The target is a RimJ/RimL family protein N-acetyltransferase from Alphaproteobacteria.

Target sequence: MTQIILETPRLILREIDIDKDINAWHDMMTDEETVRYIGGQTMDRAGAWRQMATVIGHQKVRGYGFWSVIEKSSGEFVGRVGPWFPEGWPEPEIGWTIHRNHTRKGYAKEAGAACVKYVFNTLSWRRVIHVIAEDNVASIKTAEAIGSKFLYSIDHLPPFGDVKCLAYGQVK

Starting binder: VTISGDGDDDGDAFYTVRVTDPNGNTVIGVLIVDADDDDDDDDDDDDERRRRIARRLARLAEYVRARLR

Predicted structure:
Amino acid sequence: MTQIILETPRLILREIDIDKDINAWHDMMTDEETVRYIGGQTMDRAGAWRQMATVIGHQKVRGYGFWSVIEKSSGEFVGRVGPWFPEGWPEPEIGWTIHRNHTRKGYAKEAGAACVKYVFNTLSWRRVIHVIAEDNVASIKTAEAIGSKFLYSIDHLPPFGDVKCLAYGQVK
Amino acid sequence: VTISGDGDDDGDAFYTVRVTDPNGNTVIGVLIVDADDDDDDDDDDDDERRRRIARRLARLAEYVRARLR
């Protein structure tokens, strides 16, 4: 078994661990503002568990997936960030969700930028996108801060059906 | 424990810390140093920059070993 850990000045990105992460992951997904653009519904602990199992399955199938992001100074879970390419996505993406207690610290930018460099260098991706709801201004700003720009609109996204999303992205 | 690092073609430096247990389970830590990604970009000399990178690598190695336990 091989695990990957990314290190940035303030953060560790590691594979999710349900036993360690379920409480913080669930807590992150109970906040209505946090989930507004990623399905729109808060979830109970059983839902959070299923979401995490899906990420583990994606890691098994693709060899990569969302990482748990840990603040080095406190040891706290601050969010999930990582490469994501489930069936039906137009291209592989880097996505992010930050726990409400750790927003506005530049963590999505810091972790997202590290992930872009990782996928370009280690996974040999030639381009990366970010799938962003069209009215999610904060994530658009984060994508721009990482160095990405608008590429195209996404009107259909399996398994969700019709959507109003944008692909921001950049080329290696 | 194996630690390696090299500069790549993109101007970033990549360092890896690899630990494999007797059963063959491996954890690889990756530290990426951006050419201009230093929040403290004042007039620190090269020796201080190298010491900061070394401290990050040491902490990463410790973290990587802990993931195998």

All structures and outcomes described here are computed predictions, and none has been measured.

The first design applies V27Q+V30I to the binder's third strand, where V27 touches target Q3 and I5, and V30 touches target L6 while forming backbone hydrogen bonds with I5 and E7. The pair is expected to weaken the complex. No reliable pose emerges to show why, and the starting binder remains the current lead.

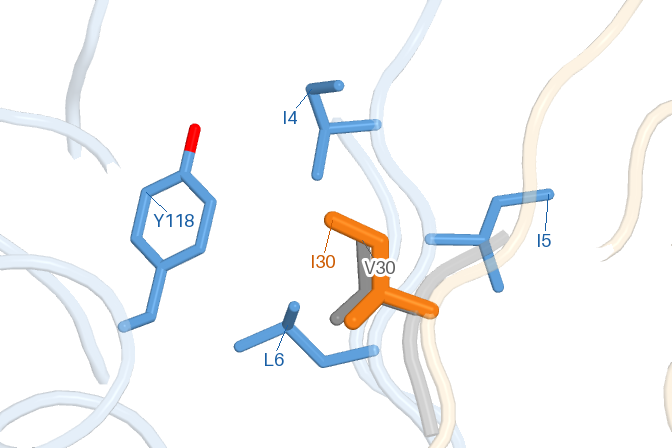
V30I beside target I4, I5, L6 and Y118, with the old side chain gray, the new one orange and target residues blue. These views use one predicted model apiece and draw its polar contacts as dashes; the description keeps to bonds found in a majority of the models.

In N25Y+D34E+R56K+V64L, binder D34 and R56 start with salt bridges to target K117 and E7, while binder N25 and V64 are peripheral. Following these mutations, predicted binding is worse than the current lead's. The pose is uncertain, but since both charges are preserved, salt-bridge geometry may matter.

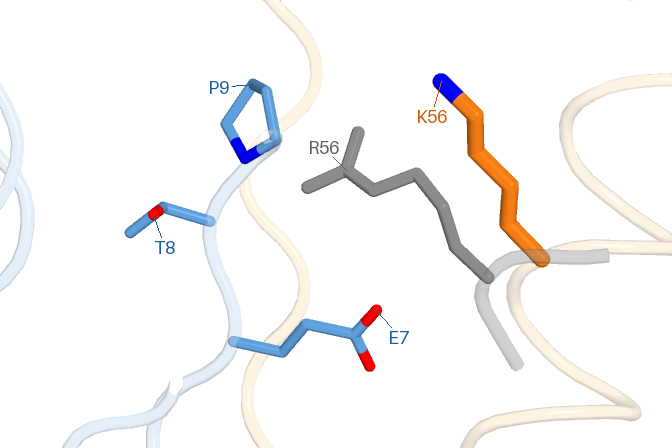
R56K beside target E7, T8 and P9.

N25D+T26I+I28M+Y63F alters the strand segment paired with target M1, Q3 and I5, plus a helix tyrosine resting on target I5 and I12. The predicted outcome for binding is a large decline. The binder cannot be placed confidently; losing two β-branched residues, which favor strands, may loosen the pairing.

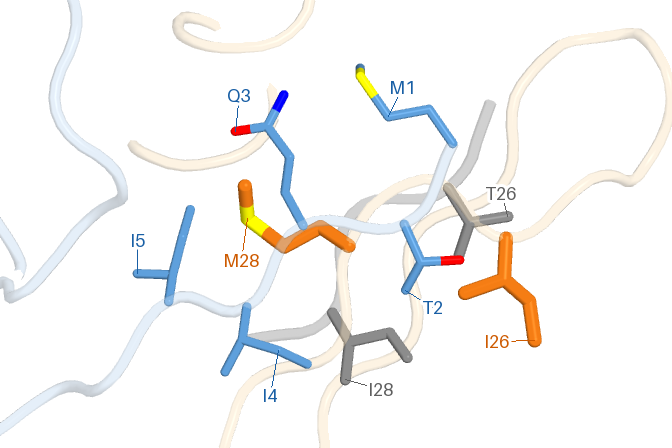
I28M and T26I laid onto the earlier pose, beside target M1 through I5.

D6E+L31M changes D6, on the binder's first strand without a steady target contact, and L31, which lies against target E7. The variant is modelled as an improved binder and becomes the current lead. Binder M31 keeps the same partner and E6 gains none, so the contacts do not explain the gain.

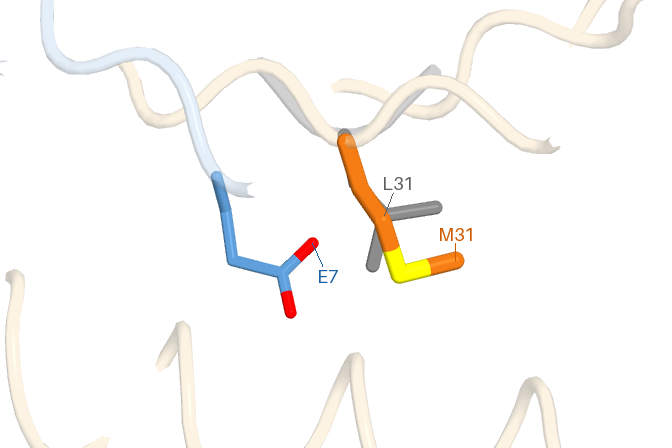
L31M beside target E7.

D12Y+G24E replaces a second-strand aspartate salt-bridged to target K117 and a glycine grazing target M1. These mutations are expected to leave binding about unchanged and are not kept. Binder Y12 still touches the lysine, perhaps offsetting the lost charge pair, while binder M31 loses contact with target E7.

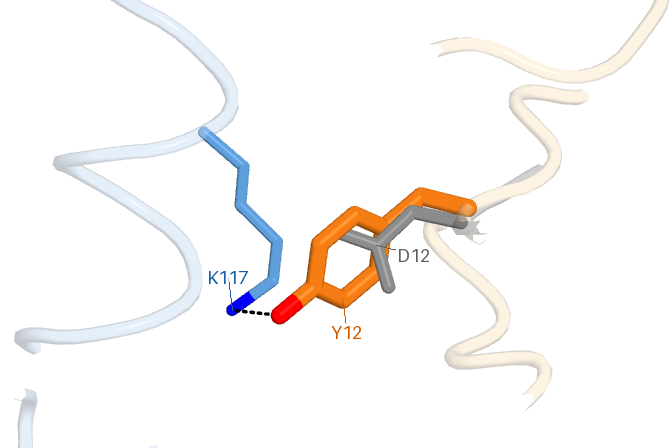
D12Y beside target K117.

F14W+I32L changes two strand residues facing a target helix: F14 touches its K117 and N121, and I32 its A114 and K117. Afterward, the target is predicted to be bound less well than by the current lead. Both replacements lose target K117, as does the salt bridge from binder D34, suggesting that the original shapes fit better around this lysine.

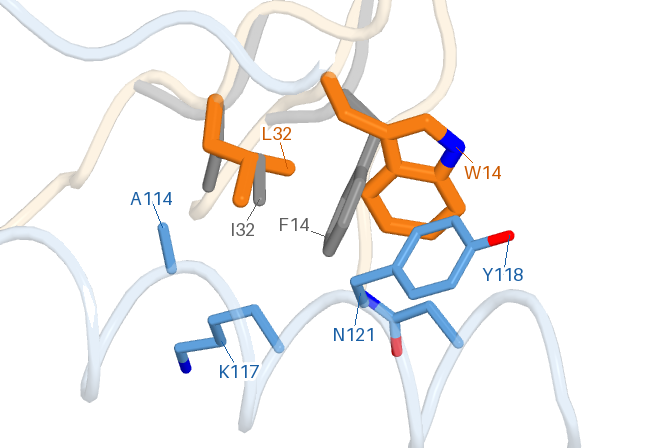
I32L and F14W beside target A114, K117, Y118 and N121.

The next change is V30L+R56H, affecting the strand valine over target L6 and the helix arginine paired with target E7. The computed outcome is a steep decline in binding. No dependable pose remains. Leucine favors strands less than valine, and histidine is short and mostly neutral, so either could contribute.

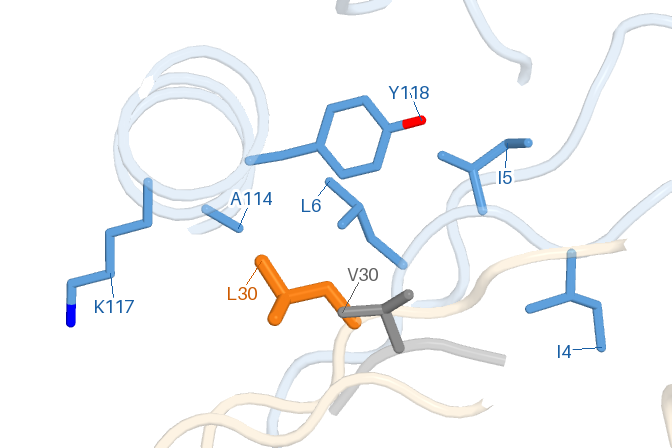
V30L beside target I4, I5, L6, A114, K117 and Y118.

E6D+M31L+E48D changes the methionine on target E7 and two glutamates without steady target contacts. This variant is modelled as a compromised binder. Its contacts are unchanged and offer no explanation, although the result is consistent with a benefit from D6E+L31M, which it reverses.

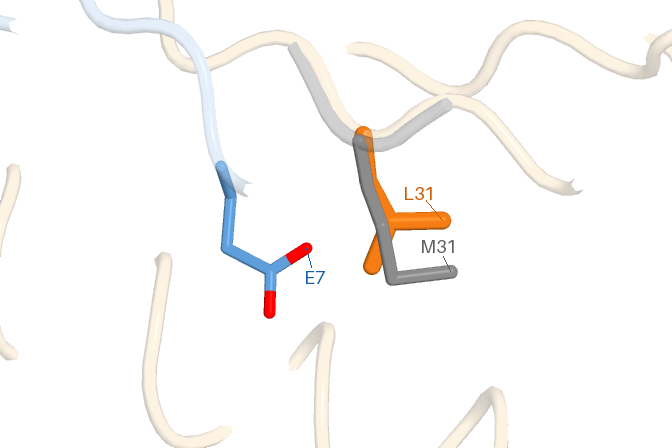
M31L beside target E7.

N25Q+D34E+R67D involves the binder's peripheral N25, its salt bridge to target K117, and its helix residue R67, which hydrogen-bonds to target Q3 and touches I5 and R14. The set is expected to weaken the complex greatly. No reliable pose results. Aspartate might suit the nearby positive target R14 and K20, but it lacks arginine's reach; D34E also appeared in an earlier decline.

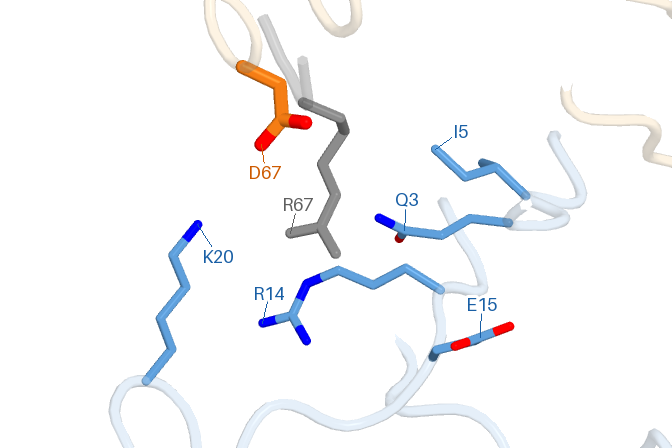
R67D laid onto the earlier pose, beside target Q3, I5, R14 and K20.

In D12N+V27F+D37T, binder D12 initially pairs with target K117, binder V27 touches target Q3 and I5, and the loop aspartate has no steady partner. With these mutations, predicted binding falls below the current lead's. Binder N12 only grazes the lysine, and binder F27 loses target I5. The binder's M31 contact and R67 hydrogen bond also disappear, so several small losses may add up.

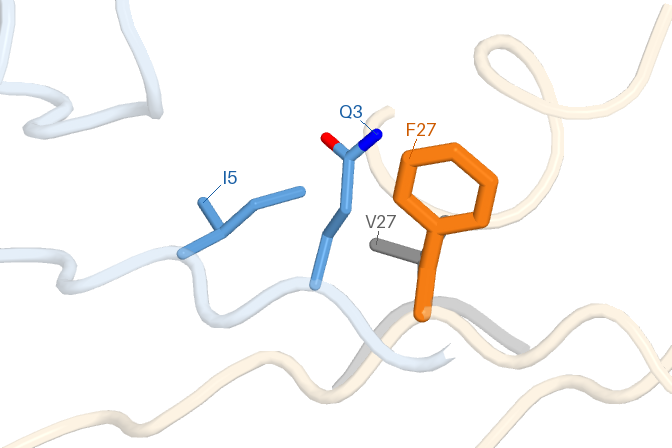
V27F beside target Q3 and I5.

V30I+L60F enlarges the strand residue over target L6 and a helix residue touching target E7. The predicted outcome is an improvement in binding, and this design becomes the current lead. Binder I30 adds target Y118, binder F60 adds target I5 and I12, and binder I32 gains a backbone hydrogen bond with target E7. Fuller hydrophobic packing probably helps. V30I fared worse alongside V27Q, so its companions appear to matter.

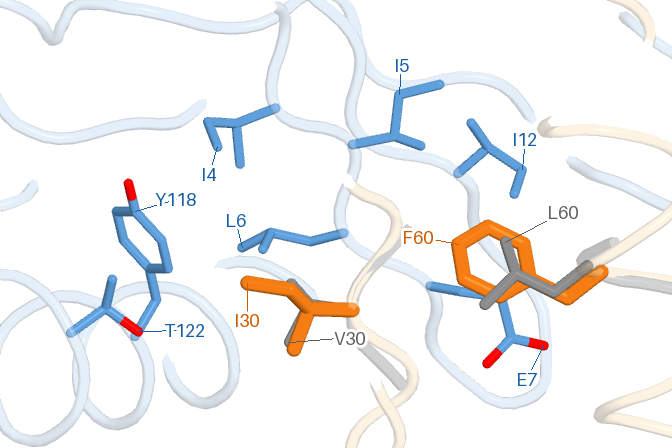
V30I and L60F beside target I5, L6, E7, I12 and Y118.

T26D+V27A+I32A+R67Y changes a threonine paired with target M1 and Q3, a valine and an arginine on target I5, and an isoleucine against target A114 and K117. The variant is predicted to be a far poorer binder. Although binder Y67 touches target Q3, I5 and R14, both alanines scarcely reach the target, and binder positions 26 and 32 lose backbone bonds to target M1 and E7. Stripping the strand's packing is a likely cause.

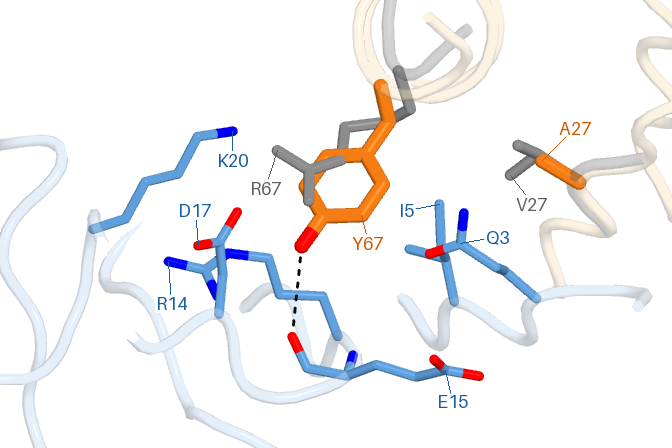
R67Y and V27A beside target Q3, I5, R14 and K20.

F14I+T26I+I28V+R56A replaces the ring on target K117 and N121, two strand residues along the target's N-terminus, and the arginine paired with target E7. It is expected to weaken the complex severely. No trustworthy pose is available, but removing both an aromatic contact and a salt bridge is plausibly costly.

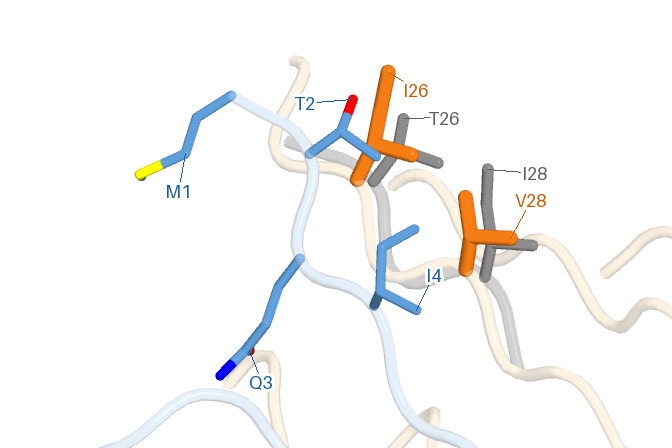
I28V and T26I beside target M1 through I4.

V27Q+I28K replaces the valine on target I5 and an isoleucine that touches target T2 and I4 while backbone-bonded to Q3 and I5. Following this pair, modelled binding is worse than the current lead's. Binder Q27 hydrogen-bonds to the target T2 backbone and binder K28 has a backbone bond to target Q3, but strand pairing at binder positions 26 and 28 is lost. The new contacts apparently fail to compensate.

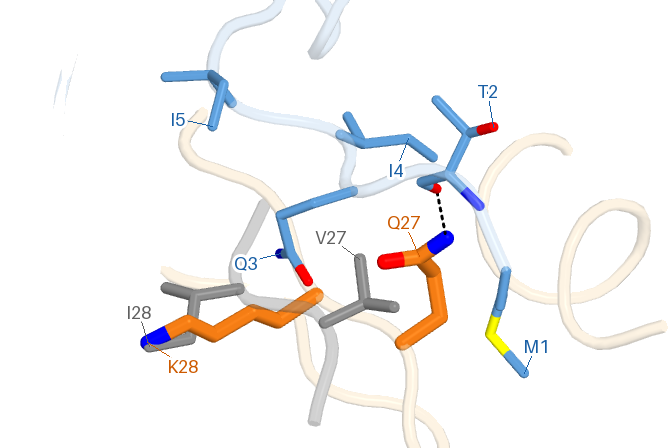
I28K and V27Q beside target M1 through I5.

D12N+V27Q+I28R+V64L changes the same two strand residues, the aspartate paired with target K117, and a helix valine with no steady target contact. The computed outcome is improved binding, making this the current lead. Binder Q27 again bonds to target T2, the same strand pairing is lost, and binder R28 makes only glancing contact. Binder L64, however, now reaches target I4. Covering this hydrophobic residue may make the rearrangement worthwhile, although no design isolates V64L, and it accompanied a decline in the starting binder.

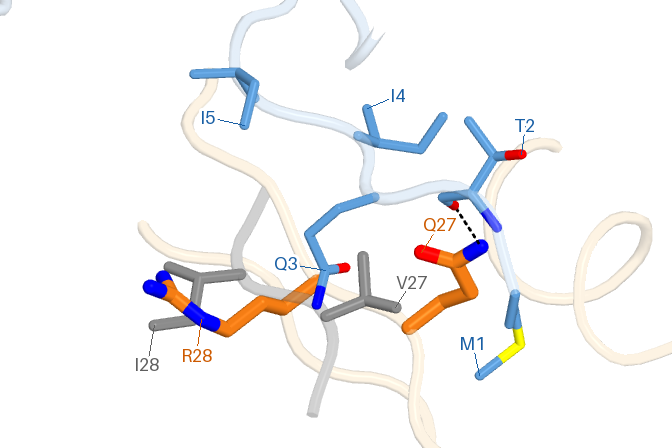
I28R and V27Q beside target M1 through I5.

R28Q+D47A+E48A replaces the arginine grazing target Q3 and I4 and two helix acids without steady target contacts. The variant is modelled as roughly equivalent to the current lead and is not kept. Binder Q28 rests on target I4, suggesting that position 28 does not require a positive charge.

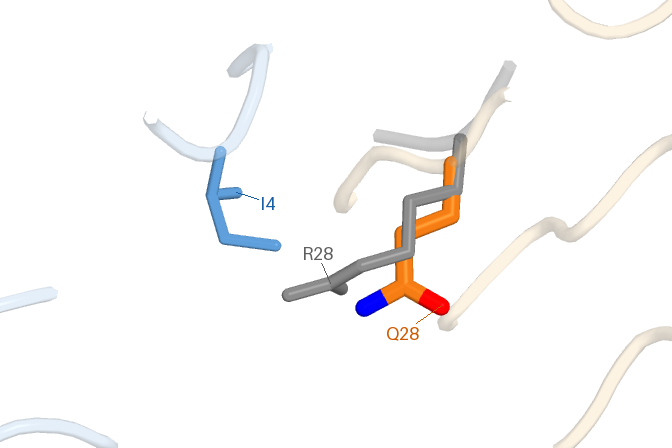
R28Q beside target I4.

G5V+D34S+R67Q changes a first-strand glycine without a steady partner, the loop aspartate paired with target K117, and the arginine near target R14 and K20. The set is expected to strengthen the complex and is carried forward. Binder Q67 and Q27 now touch target I4, and binder R28 gains a backbone hydrogen bond to target Q3. These contacts and reduced charge repulsion may outweigh the lost salt bridge, and valine may also steady its strand.

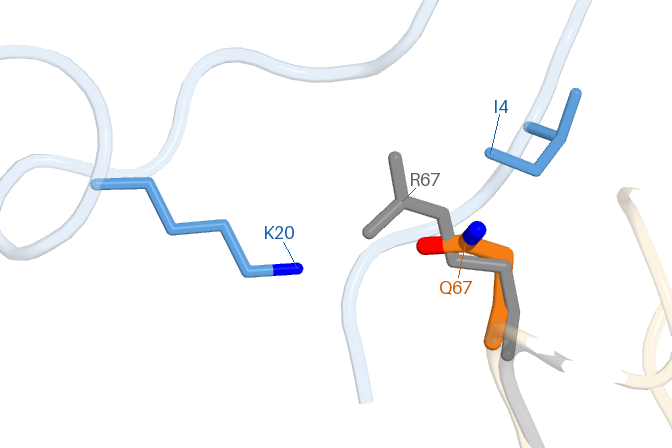
R67Q beside target I4 and K20.

M31N+I32N+F60W+Y63L changes two strand residues that together touch target L6, E7, A114 and K117, and two helix rings on target I4 and I12. After these mutations, the target is predicted to be bound far worse than by the current lead. The pose is unresolved; asparagine probably suits this largely nonpolar packing poorly, and the helix replacements may also fit badly.

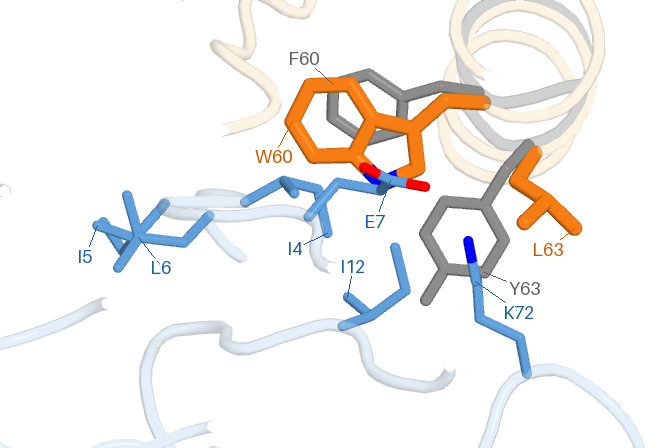
F60W and Y63L laid onto the earlier pose, beside target I4, E7 and I12.

The best design overall carries G5V+D6E+D12N+V27Q+I28R+V30I+L31M+D34S+L60F+V64L+R67Q. It has a confidently modelled interface and is predicted to bind far better than the starting binder.

Final binder: VTISVEGDDDGNAFYTVRVTDPNGNTQRGIMIVSADDDDDDDDDDDDERRRRIARRLARFAEYLRAQLR

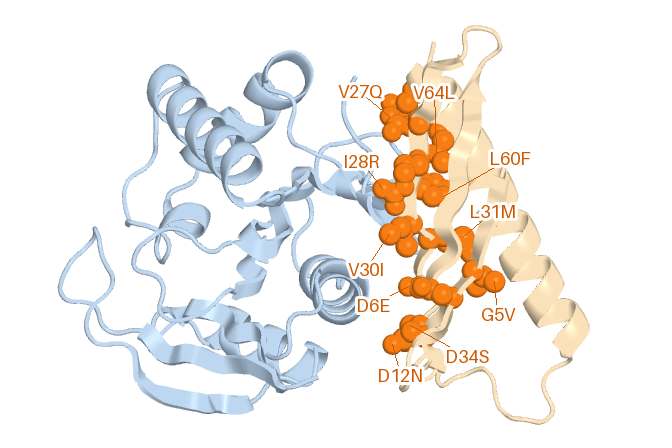
The final complex, with the target pale blue, the binder pale orange and side chains that differ from the start as orange spheres.

The predictions favor a binder strand that pairs with the backbone of target I5 and E7, with β-branched hydrophobic residues at binder positions 30 and 32 covering target L6, A114, K117 and Y118. On the binder helix, they favor aromatic F60 and Y63 against target I4 and I12, with binder L64 and neutral Q67 also meeting target I4. Binder R56 supplies the salt bridge to target E7, and binder F14 lies against target K117 and N121.

Designs that shrink binder position 32 or make it polar, put leucine at 30 or 32, or replace F14, R56 or Y63 are all predicted to bind worse. By contrast, the salt bridges to target K117 and the strand pairing at the target's extreme N-terminus can be given up when other contacts form, and binder Q27 is favored only in designs that also carry L64. Because every design combines mutations, these preferences for individual positions remain inferences.